The target is the double-stranded RNA-binding domain of ribonuclease 3 from Wigglesworthia glossinidia brevipalpis. Its binding site spans a strand, the loop that follows and neighboring helices.

Target sequence: DPKTRLQEYLQGNKFSLPQYYIKNITGESHNQEFTICCFIDDLKKSVIGYGKTRRKAEQSAAKQALLLFNI

The binder is a nanobody, numbered sequentially rather than by an antibody scheme.

Starting sequence: EVQLLESGGGLVQAGDSLRLSCAASGRTGIINIMGWFRQAPGKEREFVAAIDGEDGSTYYADSVKGRFTISRDNAKNTVYLQMNSLKPEDTAIYYCAATNRIIYGGRFRPSDFAYWGQGTQVTVSS

In silico complex, binder last:
Amino acid sequence: DPKTRLQEYLQGNKFSLPQYYIKNITGESHNQEFTICCFIDDLKKSVIGYGKTRRKAEQSAAKQALLLFNI
Amino acid sequence: EVQLLESGGGLVQAGDSLRLSCAASGRTGIINIMGWFRQAPGKEREFVAAIDGEDGSTYYADSVKGRFTISRDNAKNTVYLQMNSLKPEDTAIYYCAATNRIIYGGRFRPSDFAYWGQGTQVTVSS
């Protein structure tokens, strides 16, 4: 699970936990698309993820954050 | 930006009910959680109630459980706080708050919220 992997990596490096924010929700109630930001406070950097549910978009954003660290 | 406007505060007797409203305007599509905090004279701002706009989950401070009910009218981007069985201890300025942050576990601190109303006074006399 990319959220768990990111959390473990950041904790292992003595960083703050990632913060997740909704940036946008588009589409109708039965066909929504979430855009979610994952903010890494210690780096002052954000990455974006997308998904059809809030949870899936969070996972997508966490995968993008892992790529920032080449993991 | 998001603007929040509270209404419904006032002076009531212990045991009475009041209903607070908070209307959101502006860029409301990014709001994930809306809720209420309150601040009594000389005290820190404390959490009262919140509602998650995505899944409808509601959260309450222990001191208000069973007496207060938060609800949301999605069509009007408005949340309500129905306050029943009011006590003098409920006297405070009530602030509407909103955030686009995703928060799990029901622990809500003022620092988690990006948008705030100006507050509405609720006074409960004995």

The target presents strand residues Q19 to T26 and I36, loop residues G27 to S29 and Q32, and helical K3, R54 and E58. All structures and effects here are model predictions, and no binding has been measured. Each mutant is compared with the parent sequence, the best design up to that point.

What does D52P+R101I do?

Prediction: It scores far below the parent sequence, with no reliable pose. In the parent, CDR2's D52 forms a salt bridge with target R54, and CDR3's R101 rests against target Q19 and Y21. Proline removes the charge and isoleucine shortens the reach, so either could be responsible.

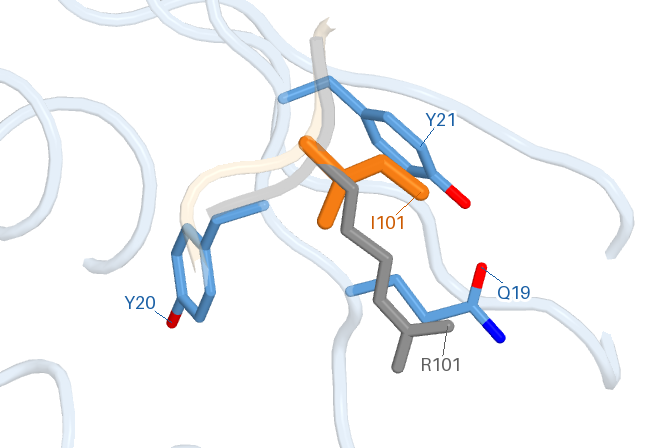
R101I laid onto the parent's pose near target Q19, Y20 and Y21, with the old side chain gray, the new one orange and target residues blue. Dashes in these pictures mark polar contacts in a single prediction; the text counts only contacts that most of the models share.

How does D55E+I102W fare?

Prediction: Predicted affinity is much lower, and the placement is uncertain. CDR2's D55 only grazes target R54, but CDR3's I102 pairs its backbone with target Y20 and nestles among Y20, I22, I36, R54 and E58. Tryptophan may be too bulky for that space.

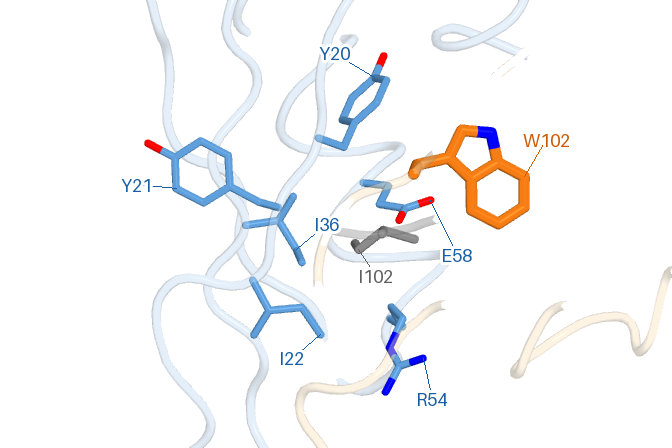
I102W with target Y20, I22, I36, R54 and E58.

What about G29L+Y104L?

Prediction: The pair is expected to hurt, and yields no dependable pose. CDR1's G29 hardly reaches target I25, whereas CDR3's Y104 leans on target E58 and hydrogen-bonds to it. Leucine cannot supply that bond, a plausible cost.

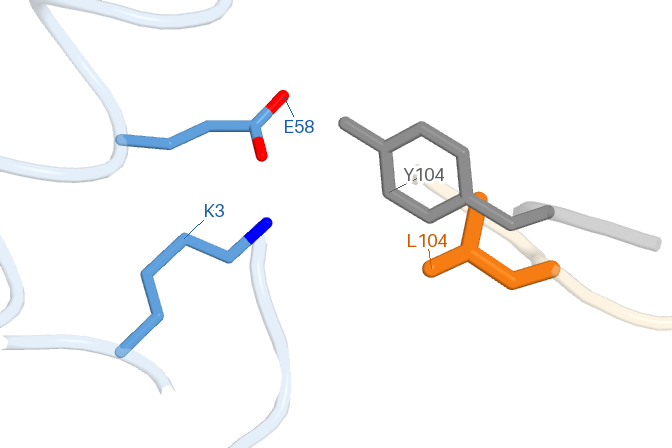
Y104L with target K3 and E58.

Where does I30R+I102V land?

Prediction: Far below the parent sequence, without a trustworthy pose. CDR1's I30, which brushes target I22 and K23, becomes positive near a lysine. Valine at binder position 102 is a carbon shorter and may underfill the space between target strand and helix.

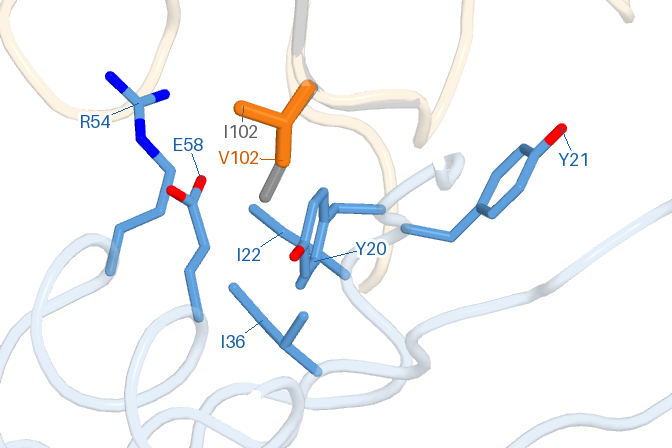
I102V with target Y20, I22, I36, R54 and E58.

What follows from D52L+Y104F?

Prediction: Predicted binding is sharply reduced, and the model cannot settle on a complex. Leucine cannot form the binder's salt bridge to target R54, and phenylalanine lacks the hydroxyl that bonds to target E58. Losing polar partners for these charges may explain the drop.

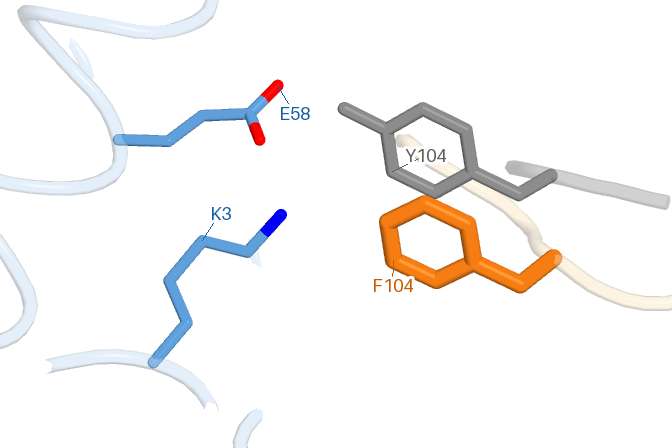
Y104F with target K3 and E58.

How does CDR3 respond to I102Y+Y104E?

Prediction: The combination is computed to be strongly unfavorable, with no secure pose. Tyrosine puts a large ring where isoleucine fits against target Y20 and I22. Glutamate replaces a hydrogen-bond donor to target E58 with a like charge. Crowding and repulsion are both plausible.

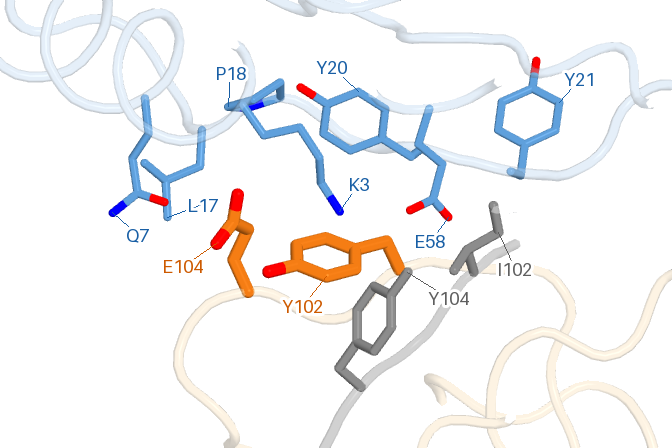
I102Y+Y104E with target K3, Y20, Y21 and E58.

What happens with G29K+Y104R?

Prediction: Predicted affinity is higher, and this mutant becomes the parent sequence. Binder R104 turns the hydrogen bond with target E58 into a salt bridge, although it lies near the like charge of target K3. Binder K29 only skims target I25 and G27. Meanwhile, the salt bridge to target R54 passes from binder D52 to E54. Neither substitution can be credited alone.

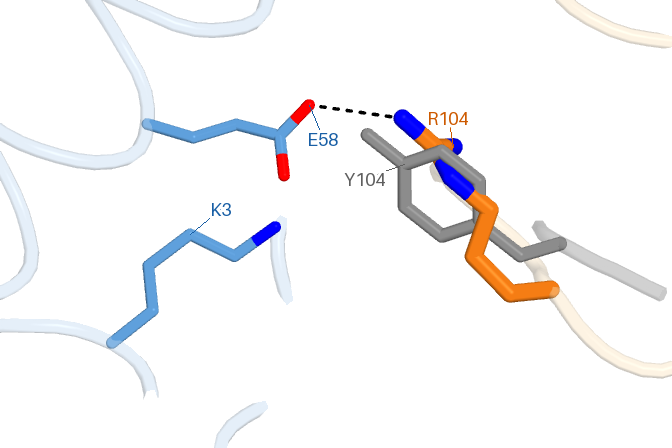
Y104R with target K3 and E58.

What is the effect of I102L+R104N?

Prediction: It scores below the parent sequence. Binder L102 keeps the backbone bond to target Y20 and the packing on Y20, I22 and E58, and also reaches I36. The short, neutral N104 loses the salt bridge to target E58 and just grazes K3, which seems the likelier cost.

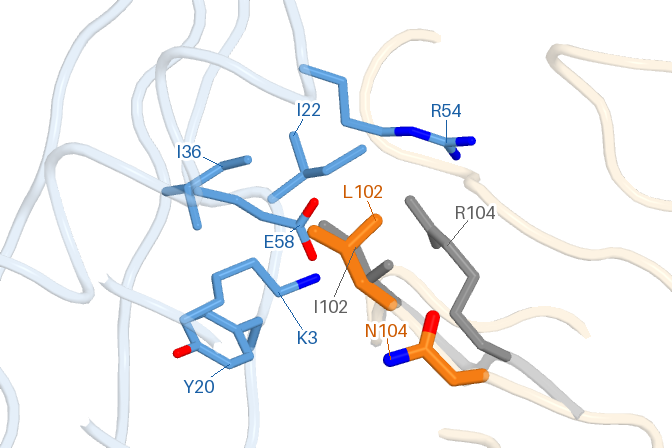
I102L+R104N with target K3, Y20, I22, I36 and E58.

What do we get from I30P+N100V?

Prediction: A large reduction in predicted binding, and no reliable pose. In the parent, binder I30 lies against target I22. CDR3's N100 rests on target Y21 and bonds to the I22 backbone through both its own backbone and its side chain. Valine cannot make the side-chain bond, and proline may distort CDR1.

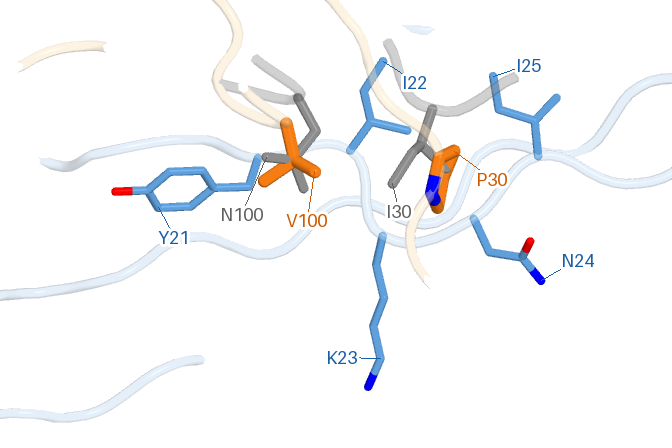
I30P+N100V with target Y21, I22, K23, N24 and I25.

And N32W+N100W?

Prediction: This is expected to hurt badly, leaving the placement unresolved. CDR1's N32 sits against target I22 and hydrogen-bonds to R54, while binder N100 holds the strand's edge. Tryptophans probably cannot reproduce the close polar fit of these small amides.

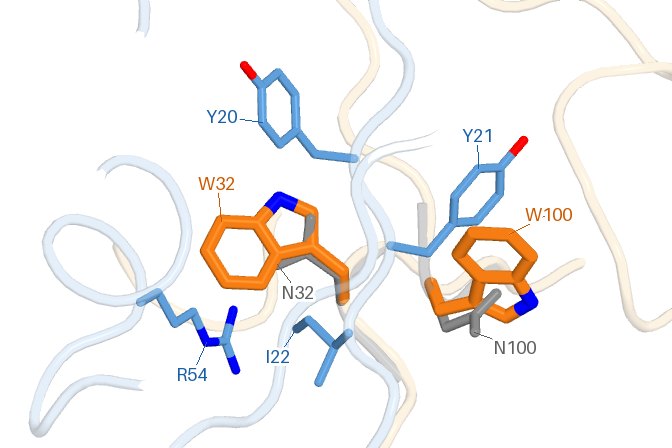
N32W+N100W laid onto the parent's pose near target Y20, Y21, I22 and R54.

How does I30S+N100I compare?

Prediction: Predicted affinity is far lower, with no dependable pose. Serine offers less nonpolar surface to target I22, and isoleucine has no amide to bond to its backbone. Every replacement of binder N100 suggests that the amide matters, but each comes with a CDR1 substitution.

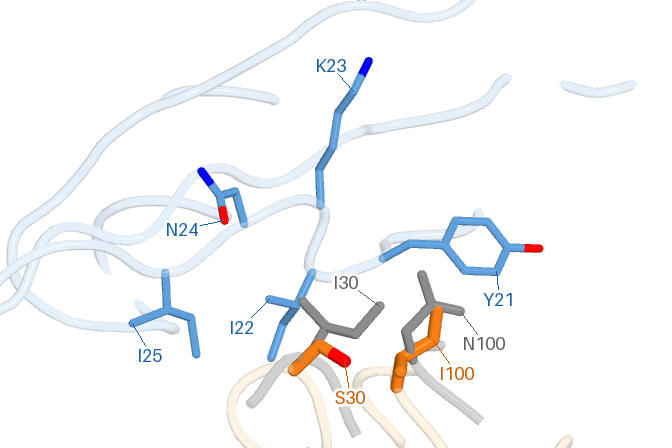
I30S+N100I with target Y21, I22, K23, N24 and I25.

What comes of G53L+R101S?

Prediction: The mutant scores far below the parent sequence and cannot be placed with confidence. CDR2's G53 lies at the fringe of target R54, where leucine may crowd the loop. Serine, like isoleucine earlier, probably cannot span target Q19 and Y21 as binder R101 does.

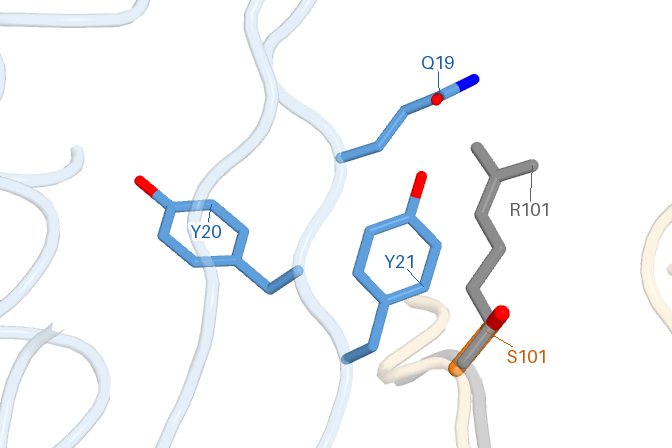
R101S with target Q19, Y20 and Y21.

What does the model make of I33T+R104Y?

Prediction: Predicted binding is improved, and both substitutions carry forward. The restored binder Y104 hydrogen-bonds to target K3 and E58 and packs against K3 and Y20. Unlike arginine, its neutral hydroxyl can suit both charges. Binder K29 now settles onto target I25. CDR1 position 33 has no lasting target contact before or after, so contacts cannot explain any role for threonine.

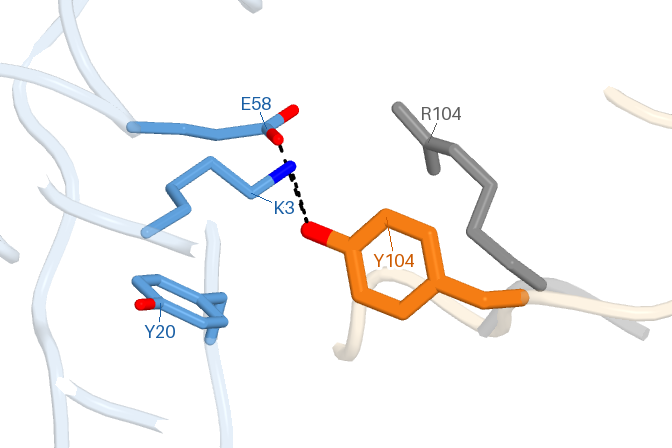
R104Y with target K3, Y20 and E58.

Where does N32Y+E54T stand?

Prediction: It is computed to be unfavorable. Binder Y32 packs on target I22 and R54 but lacks asparagine's hydrogen bond to R54. In CDR2, T54 gives up glutamate's salt bridge and scarcely meets that arginine. Packing also lapses between binder K29 and target I25, and between binder N100 and target Y21. Ring contact apparently does not repay these losses.

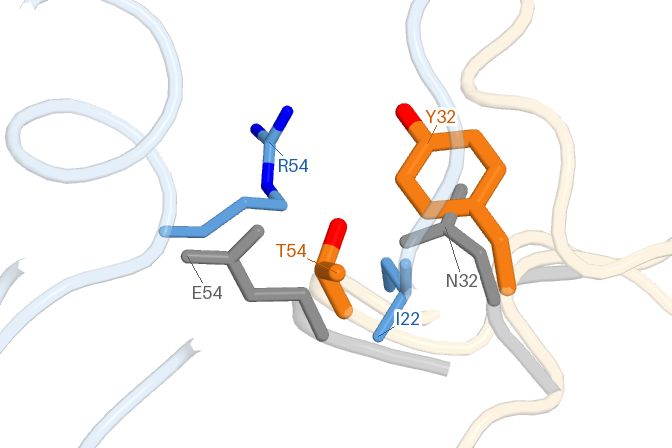
N32Y+E54T with target I22 and R54.

What happens under I30F+I102V?

Prediction: Predicted binding is greatly reduced, and no reliable pose emerges. Phenylalanine enlarges the binder side chain resting on target I22, while valine shrinks the one amid target Y20, I22, R54 and E58. This second large drop with V102 suggests underfilling, though binder position 30 changes both times.

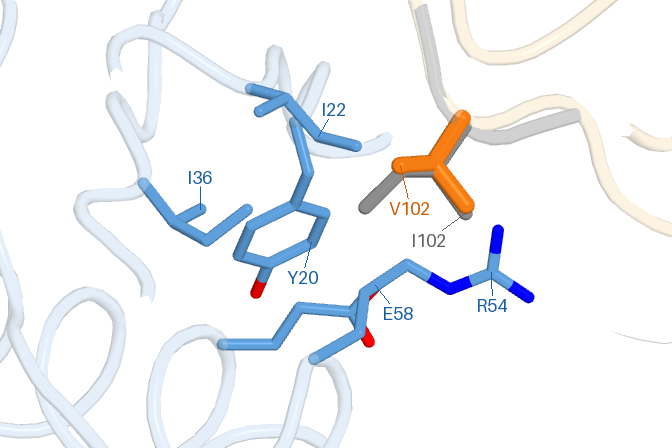
I102V with target Y20, I22, I36, R54 and E58.

How about K29R+D112Q?

Prediction: The pair is expected to help, and becomes the parent sequence. Binder K29 lies on target I25 and bonds to the backbones of I25 and G27. Arginine keeps the packing and the G27 bond, and trades the I25 bond for one to target Q32. Its broad, donor-rich tip may suit this loop. CDR3 position 112 makes no persistent target contact either way, though removing its charge could contribute.

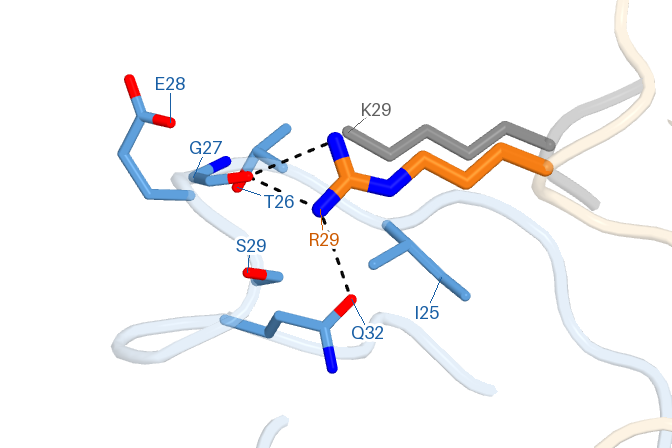
K29R with target I25, T26, G27 and Q32.

What results from R29D+E54V?

Prediction: It scores below the parent sequence, which is retained. Binder D29 only brushes target N24 and I25, losing the bonds to G27 and Q32. CDR1 loosens more widely, as its R27 loses a bond to target N24 and its I30 leaves target I22 and N24. Binder V54 keeps the packing on target R54 and adds F34, binder D55 gains a salt bridge to R54, and binder I102 reaches target I36. These gains apparently fall short.

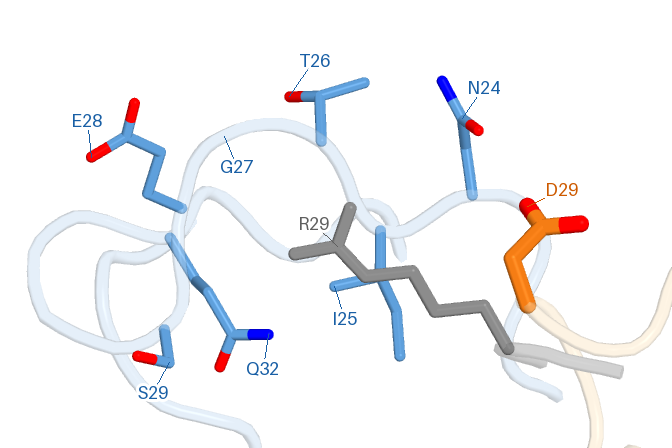
R29D with target N24, I25, G27 and Q32.

The best design overall carries G29R+I33T+D112Q, with Y104 back as it began. It scores far above the starting sequence, and its interface is modelled with confidence.

Final sequence: EVQLLESGGGLVQAGDSLRLSCAASGRTRIINTMGWFRQAPGKEREFVAAIDGEDGSTYYADSVKGRFTISRDNAKNTVYLQMNSLKPEDTAIYYCAATNRIIYGGRFRPSQFAYWGQGTQVTVSS

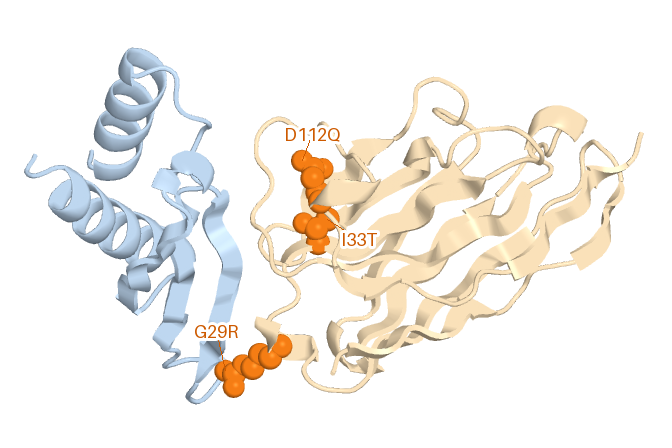
The whole final complex, target pale blue and binder pale orange, with side chains that differ from the start as orange spheres.

What, then, does this target want? Because substitutions come in pairs, each preference is an inference. The predictions favor a CDR3 that pairs its backbone with the target strand at Y20 and I22. That means a small amide at binder position 100, a long arginine at 101 across target Q19 and Y21, and a medium aliphatic residue at 102, preferably isoleucine. At binder position 104 they favor a long hydrogen-bond donor for target E58, with tyrosine also accommodating K3.

In CDR1 they favor a long, basic side chain at 29 for the target's I25 to Q32 stretch, isoleucine at 30 against target I22, and R27 bonding to target K23 and N24. Target R54 is best met by binder N32 and the acidic D52 and E54, with either acid able to supply the salt bridge.

The predictions argue against aromatics or valine at binder position 102, hydrophobic replacements for N100, an acid at 29 or 104, and stripping away the polar partners of target R54 and E58.